# Redesigning a minibinder against a DNA methyltransferase

The target was methylated-DNA--[protein]-cysteine S-methyltransferase from an uncultured Duncaniella species.

Target sequence: MNDRYSETDEVNHIGKGSEPASSSCCDVESGGYSGVIEKAALQLDEYFNGTRRSFDIPLLFVGTEFQKRVWNELLTIPYATPLSYGELARRIGMPSAVRAVANANGANAISIFVPCHRIIGTDRSLTGYGGGLPAKRHLLDVEGIAYREQ

Starting minibinder: MKFSEFIKEFAEALKENAKSEEEAAEYLQVFVKMALFFASQGQKSEEEQRKAMEKIKKAFKKGNFEEAVKLIKEFLQ

Modelled complex:
Amino acid sequence: MNDRYSETDEVNHIGKGSEPASSSCCDVESGGYSGVIEKAALQLDEYFNGTRRSFDIPLLFVGTEFQKRVWNELLTIPYATPLSYGELARRIGMPSAVRAVANANGANAISIFVPCHRIIGTDRSLTGYGGGLPAKRHLLDVEGIAYREQ
Amino acid sequence: MKFSEFIKEFAEALKENAKSEEEAAEYLQVFVKMALFFASQGQKSEEEQRKAMEKIKKAFKKGNFEEAVKLIKEFLQ
């Protein structure tokens, strides 16, 4: 029973309906599914044109408890702020699990919104990305994060 | 096809087909992968992109959403 965290964050999407998200015509109860996709489309367009640096959409994670711990920690990483895999492992209280953390980072299915691209090598090398290295480079370029081309 | 046009058309098609929160979450995952591809100028030619989009849109219009998602995943791989 030495886990730093319990399995408390079963909820994989940011809460909705309890926040000041007013329930105008886009009531979460009746049209939340379509509203999420539409909101995501708007926010991605703004992100790629440089006017948005953070996202406000609900996310549902499907995966193991360990994967969810990694993905939820990724959500705390600010725009343009790279971390190493070792730093991510330390943040979730499992500093010896760097390879497992890297695997979970690469298994992230919700690219961009969950910023797995912000995890790069300590030497700023790009060691992998679920969407391929060209996509990772593009996201880093959008955010102005320096990385090694090699 | 412009990125903003793709985003609007794809989002519209997806929102008409989601029947549960889990299904909507899967659609968001597919949507993000396509958006990233178009934003990053993926490795496919404009002709390949257009042909794939025609097939995908046709599958959506016929209500064969599972086929559309399958086509998207194949296109991205």

All structures and outcomes here were computed, so every statement about binding is a prediction and not a measurement.

## Mutant 1

E22D+S40M ranked worse than the starting design. On the binder's second helix, Met40 kept the serine's contacts with target Ala135 and His138 and added Pro134, while Asp22 gave up a marginal contact with target Leu60. These small changes offered no clear explanation.

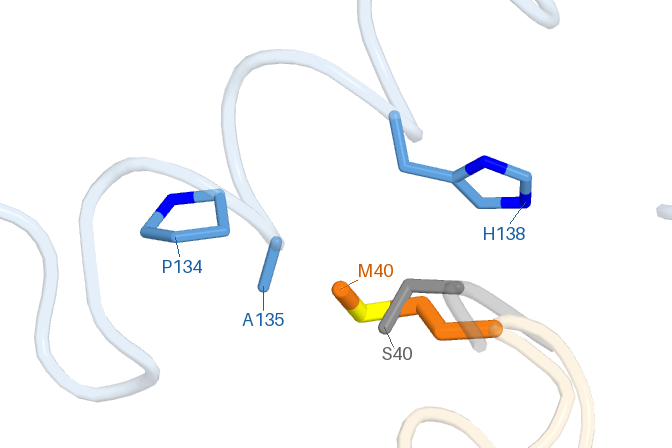
S40M beside target Pro134, Ala135 and His138, with the old side chain gray, the new one orange and target residues blue. Only one of the repeated predictions is pictured each time, with dashes for its possible hydrogen bonds; only those that persist from model to model count as bonds in the text.

## Mutant 2

V32A+L36K was predicted to be strongly deleterious, with no reliable binding mode. Binder Val32 had rested against the target's Ile110–Phe113 loop, and Leu36 against target Ile112, Tyr129, Ala135 and Leu139. A long, positively charged lysine may have been hard to accommodate in such hydrophobic surroundings.

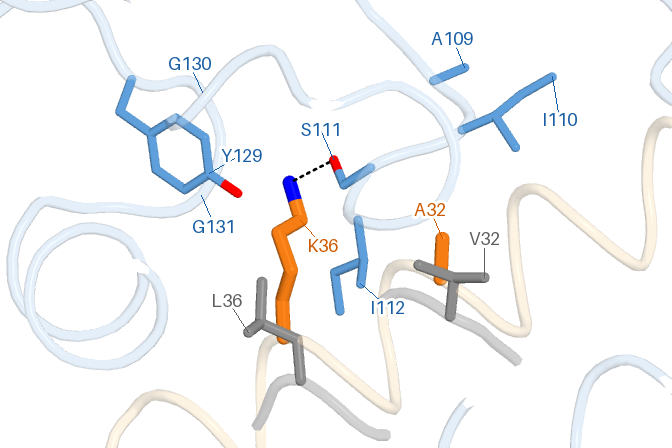
L36K and V32A near target Ile110, Ser111, Ile112 and Tyr129.

## Mutant 3

A11L+Q29T+V32A also ranked far worse, and its position on the target was uncertain. It enlarged a first-helix residue that had grazed target Ile37 and Ala41, and shortened two that had touched the target's Ala109–Phe113 loop. Their effects could not be separated.

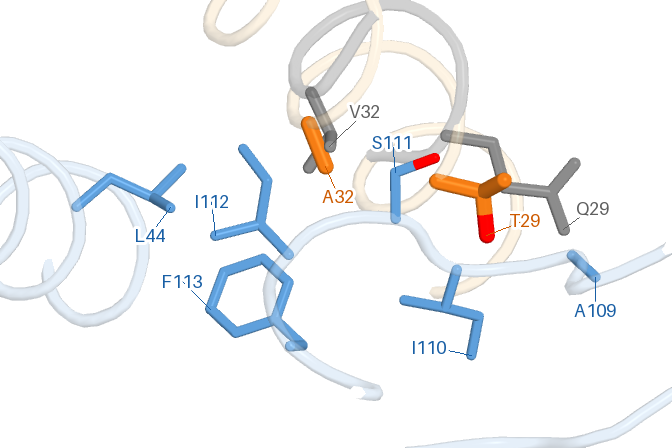
V32A and Q29T along the target loop from Ala109 to Phe113.

## Mutant 4

V32A+L36N ranked far better and became the current lead. Binder Ala32 kept only target Ile110, but Asn36 hydrogen-bonded to target Ser111 and Tyr129 while lying against Gly131 and Ala135. Binder Phe3 also picked up target Leu44 and Asp45.

Mutant 2 differed only in having lysine at position 36, so that residue separated the two outcomes. A short polar side chain apparently suited the hydroxyl groups in this otherwise hydrophobic site.

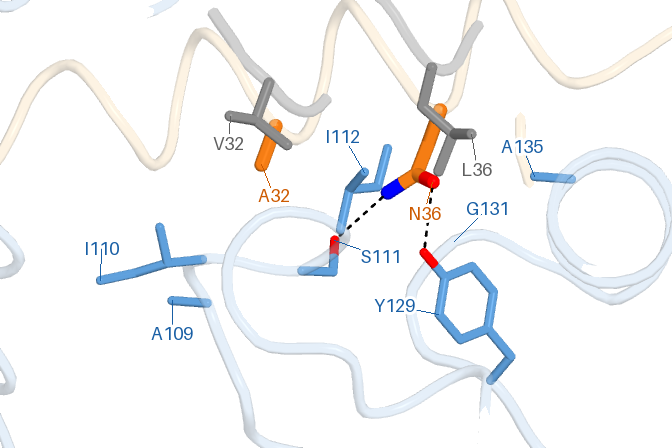
L36N and V32A with target Ile110, Ser111, Tyr129, Gly131 and Ala135.

## Mutant 5

For S20T+Q29D+F38L+A39V, the prediction was strongly deleterious, and no convincing complex emerged. Binder Phe38 and Ala39 had both touched target Phe48, with Ala39 also close to Ala135 and His138. Losing a ring or crowding that space with valine could have hurt, as could a new charge beside target Ala109.

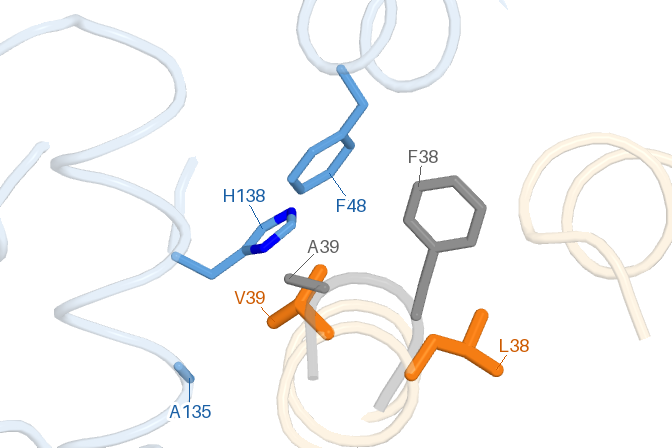
A39V and F38L facing target Phe48, Ala135 and His138.

## Mutant 6

S4A+L14N+S20T+N36E ranked below the current lead, and the binder shifted on the target. Glu36 kept the hydrogen bonds to target Ser111 and Tyr129 but lost Gly131. On the first helix, Ala4 lost its hydrogen bonds to target Asp45, and Asn14 scarcely reached target Ile37. Keeping the polar bonds at position 36 was evidently not enough.

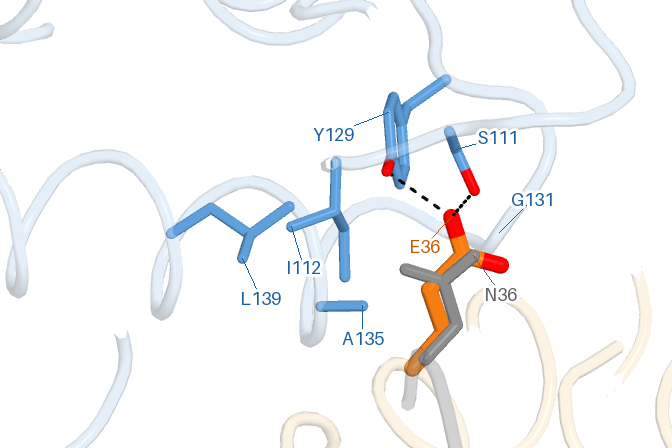
N36E among target Ser111, Tyr129, Gly131 and Ala135.

## Mutant 7

K15E+L28V+F31M+Q41A was predicted to be deleterious. Binder Lys15 had formed a salt bridge with target Glu38. Its replacement found backbone hydrogen bonds but put like charges together, a plausible cost. Binder Val28 also lost target Val36, and Met31 lost target Ala40 and Leu44.

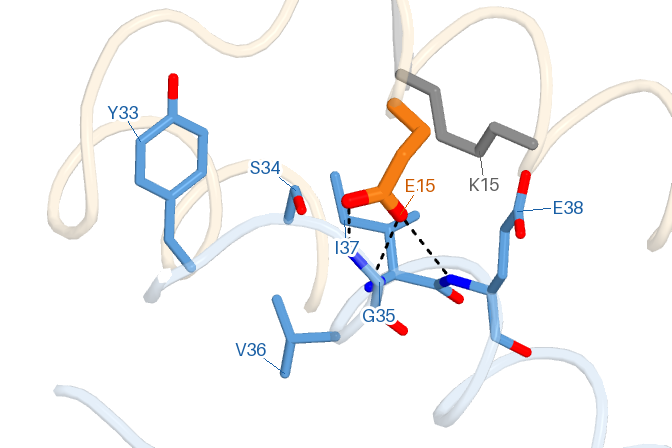
K15E beside target Gly35, Ile37 and Glu38.

## Mutant 8

L28V+A35G ranked worse as well. Binder Val28 held target Ile57 and Phe113 but not Val36, and Gly35 retained little of the alanine's contact with target Phe48. Glycine also tends to destabilize helices, so the mutant may have suffered in both packing and rigidity.

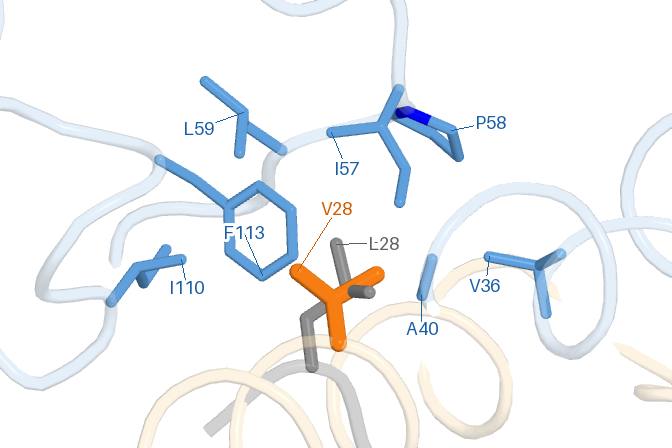
L28V near target Val36, Ile57 and Phe113.

## Mutant 9

S20T+A32L ranked far worse, leaving the binder without a dependable placement. Loop residue Ser20 had only brushed target Tyr33, and threonine there had still allowed a complex in mutant 6. The likelier problem was leucine's bulk where binder Ala32 had met target Ile110.

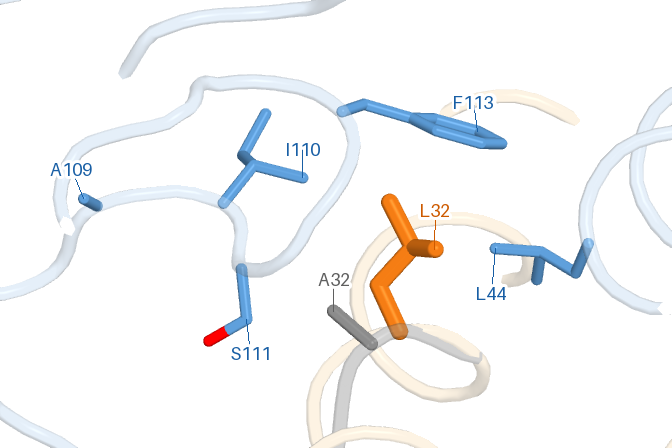
A32L with target Leu44, Ile110 and Phe113.

## Mutant 10

Y27K+F31M+F38Y was predicted to be beneficial, and it became the current lead. Binder Lys27 lay against target Ile37, which the tyrosine had hardly touched. Met31 kept target Ile37, Ala40 and Ala41 but lost Leu44, which binder Ala35 now contacted, and Tyr38 stayed on target Phe48.

Flexible side chains may have let the second helix settle more closely. No single mutation could take the credit, and F31M had also appeared in a mutant that ranked worse.

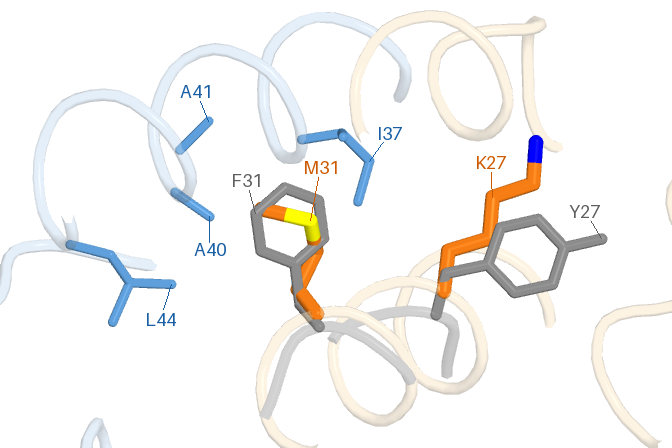
F31M and Y27K against target Ile37, Ala40, Ala41 and Leu44.

## Mutant 11

F3N+K15I+L28Y was strongly deleterious in the prediction, which gave no trustworthy complex. The binder lost both the Phe3 ring that had covered target Leu44 and Phe48 and the charge that had paired with target Glu38. Tyr28 may also have been too large for the space beside target Ile57, Ile110 and Phe113.

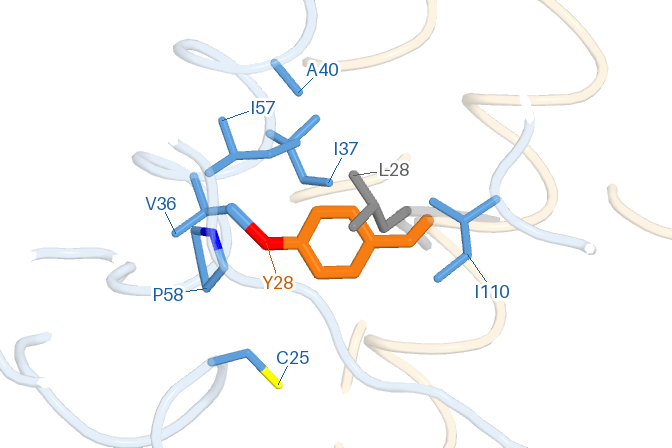
L28Y near target Val36, Ile57 and Ile110.

## Mutant 12

A25Q+K27E ranked far worse than the current lead. Binder Gln25 added hydrogen bonds to the target backbone at Pro58 and Leu60, and Glu27 still touched target Ile37, so the contacts did not explain the drop. One possibility was that negative charge at position 27 was unwelcome near the target's acidic helix.

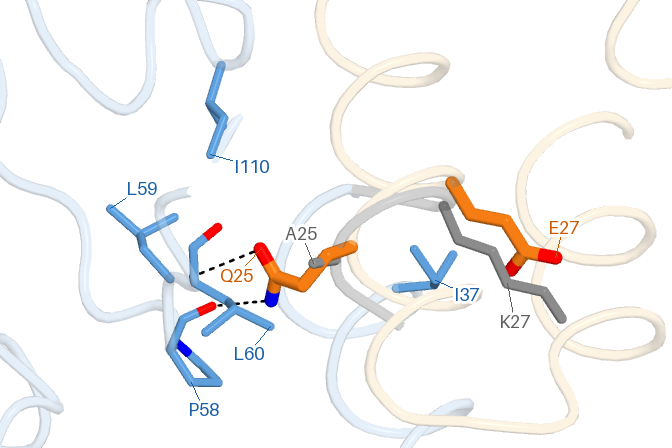
A25Q and K27E with target Ile37, Pro58, Leu59 and Leu60.

## Mutant 13

I7V+E21Y was predicted to be deleterious. Binder Val7 remained marginal at target Ala41, while Tyr21 made fuller contact with target Tyr33 and Leu60. However, the salt bridge from binder Lys15 disappeared, and Met31 lost target Ile37 and Ala40. A gain at the edge seemed to come at the expense of the center.

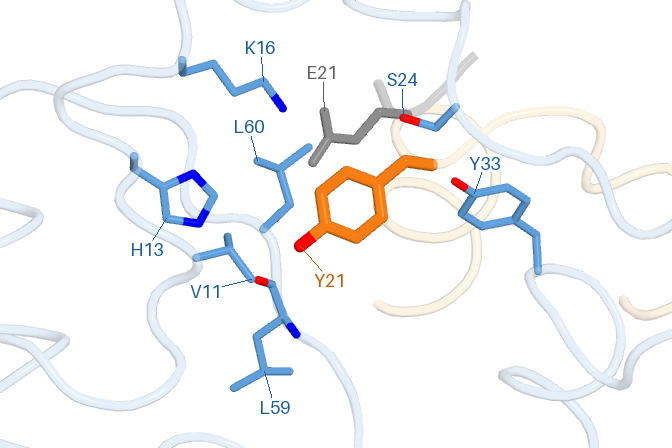
E21Y beside target Tyr33, Leu59 and Leu60.

## Mutant 14

K27Q+L28Q+M31D ranked far worse, and the modeling could not settle on a binding mode. Binder Leu28 and Met31 had covered hydrophobic surface including target Ile37, Ala40, Ile57 and Phe113. Burying an amide and a carboxylate there would probably have cost hydration with little in return.

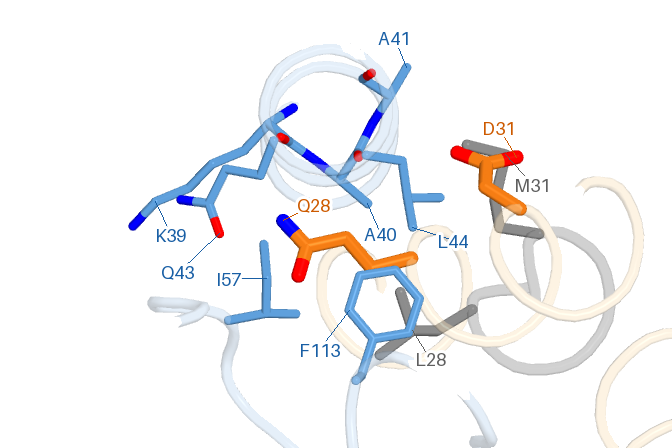
L28Q and M31D, drawn on the current lead's pose, near target Ala40, Ala41, Ile57 and Phe113.

## Mutant 15

With A11L+K15E, the predicted effect was strongly deleterious. Binder Leu11 reached target Ala41, but Glu15 exchanged the salt bridge to target Glu38 for simple contact with Ile37. Together with mutant 7, this suggested that position 15 preferred a positive charge, though neither mutant tested it alone.

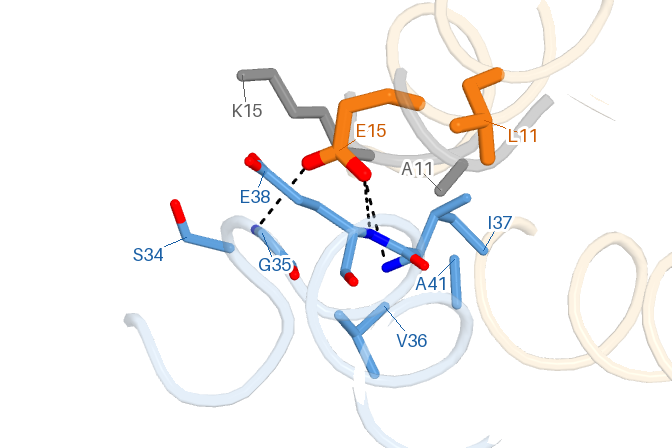
K15E and A11L along target Ile37, Glu38 and Ala41.

## Mutant 16

E16Q+A18I+A35W+Y38P ranked far worse and could not be placed with confidence. Binder Ala35 had sat close to target Leu44 and Phe48, probably leaving little room for tryptophan. Proline at position 38 removed another contact with target Phe48 and may have distorted the second helix.

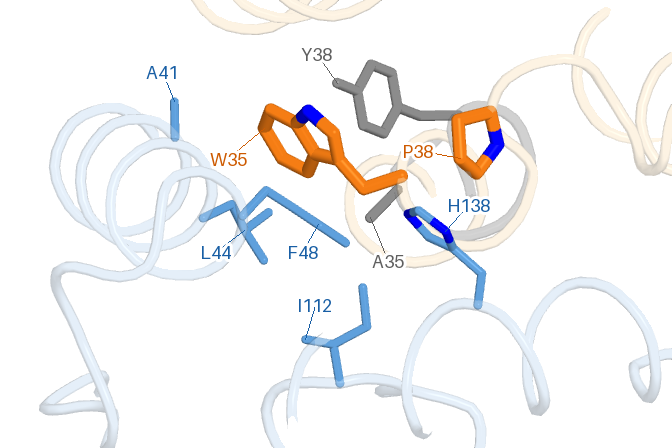
A35W and Y38P near target Leu44, Phe48 and Ile112.

## Mutant 17

F3N+A32L+L76H was predicted to be strongly deleterious. Binder Asn3 lost the phenylalanine's hold on target Leu44, Asp45 and Phe48, while His76, on the fourth helix, hydrogen-bonded to the backbone of target Gly131. Leu32 added target Leu44, but binder Leu28 lost target Ile57. Both the missing ring and the added bulk were plausible causes.

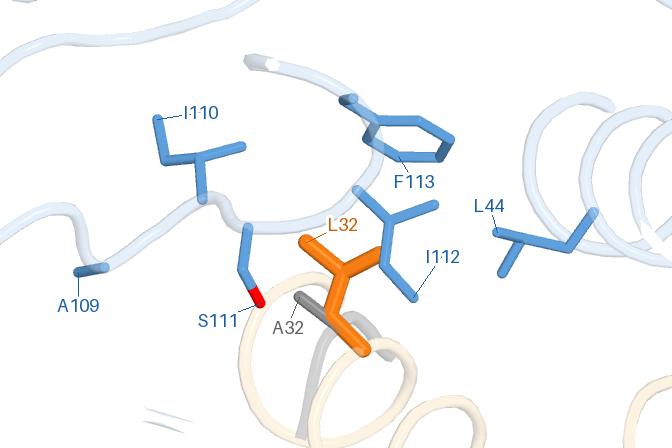
A32L among target Leu44, Ile110 and Phe113.

## Mutant 18

S4I+L28V+N36D+S40A ranked better and took over as the current lead. Binder Ile4 added contact with target Ala41 while keeping the backbone hydrogen bond to Asp45. Asp36, about the size of asparagine, preserved the hydrogen bonds to target Ser111 and Tyr129, and Ala40 settled against target Ala135.

Binder Val28 lost target Ile110, which Gln29 picked up. L28V had appeared in two mutants that ranked worse, so its value remained uncertain and the gain belonged to the combination.

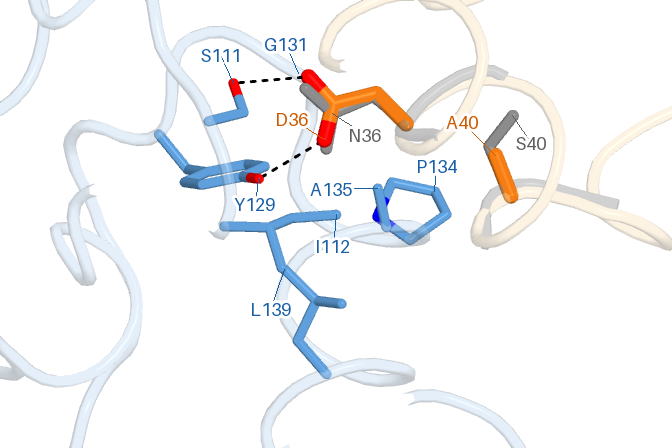
N36D and S40A with target Ser111, Tyr129, Gly131 and Ala135.

## Mutant 19

F3I+K15R+E22G+A25G ranked far worse. Binder Arg15 preserved the salt bridge to target Glu38, but Ile3 lost target Leu44 and the backbone hydrogen bond to Asp45. Gly25 only skimmed target Leu60, and two glycines may have loosened the start of the second helix.

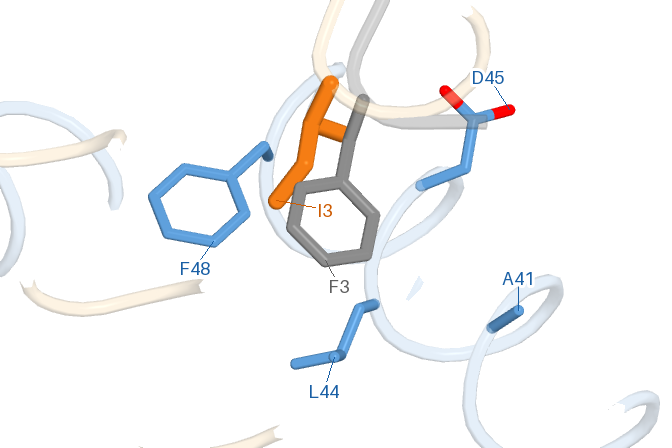
F3I beside target Leu44, Asp45 and Phe48.

## What this target wants from a binder

The best design overall was mutant 18, which ranked far better than the start and had a confidently predicted interface. It carried S4I+Y27K+L28V+F31M+V32A+L36D+F38Y+S40A.

Final sequence: MKFIEFIKEFAEALKENAKSEEEAAEKVQVMAKMADFYAAQGQKSEEEQRKAMEKIKKAFKKGNFEEAVKLIKEFLQ

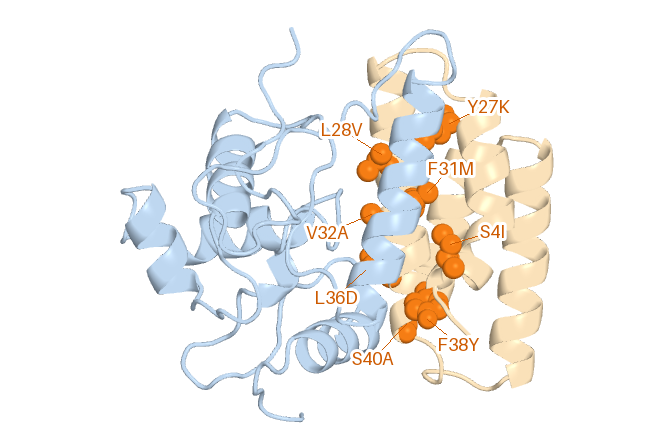
The final complex, with the target pale blue, the binder pale orange and side chains that differ from the start as orange spheres.

The predictions favored a short hydrogen-bonding side chain, asparagine or aspartate, at binder position 36, facing target Ser111 and Tyr129. Lysine there ranked far worse than asparagine, the cleanest comparison available. The other preferences were inferred from combined mutations.

Along the second helix, the predictions favored medium-sized hydrophobic residues at 28 and 31, covering target Ile37, Ala40, Leu44, Ile57 and Phe113. Alanine suited the close approaches at 32, 35, 39 and 40, with an aromatic ring at 38 against target Phe48. On the first helix, they favored Phe3 over target Leu44 and Phe48, Ile4 beside target Ala41, and Lys15 paired with target Glu38.

They argued against bulk at binder positions 32 and 35, polar residues at 3, 28 and 31, negative charge at 15 and 27, and glycine or proline within the second helix. Extra contacts at the edge did not, by themselves, signal better predicted binding.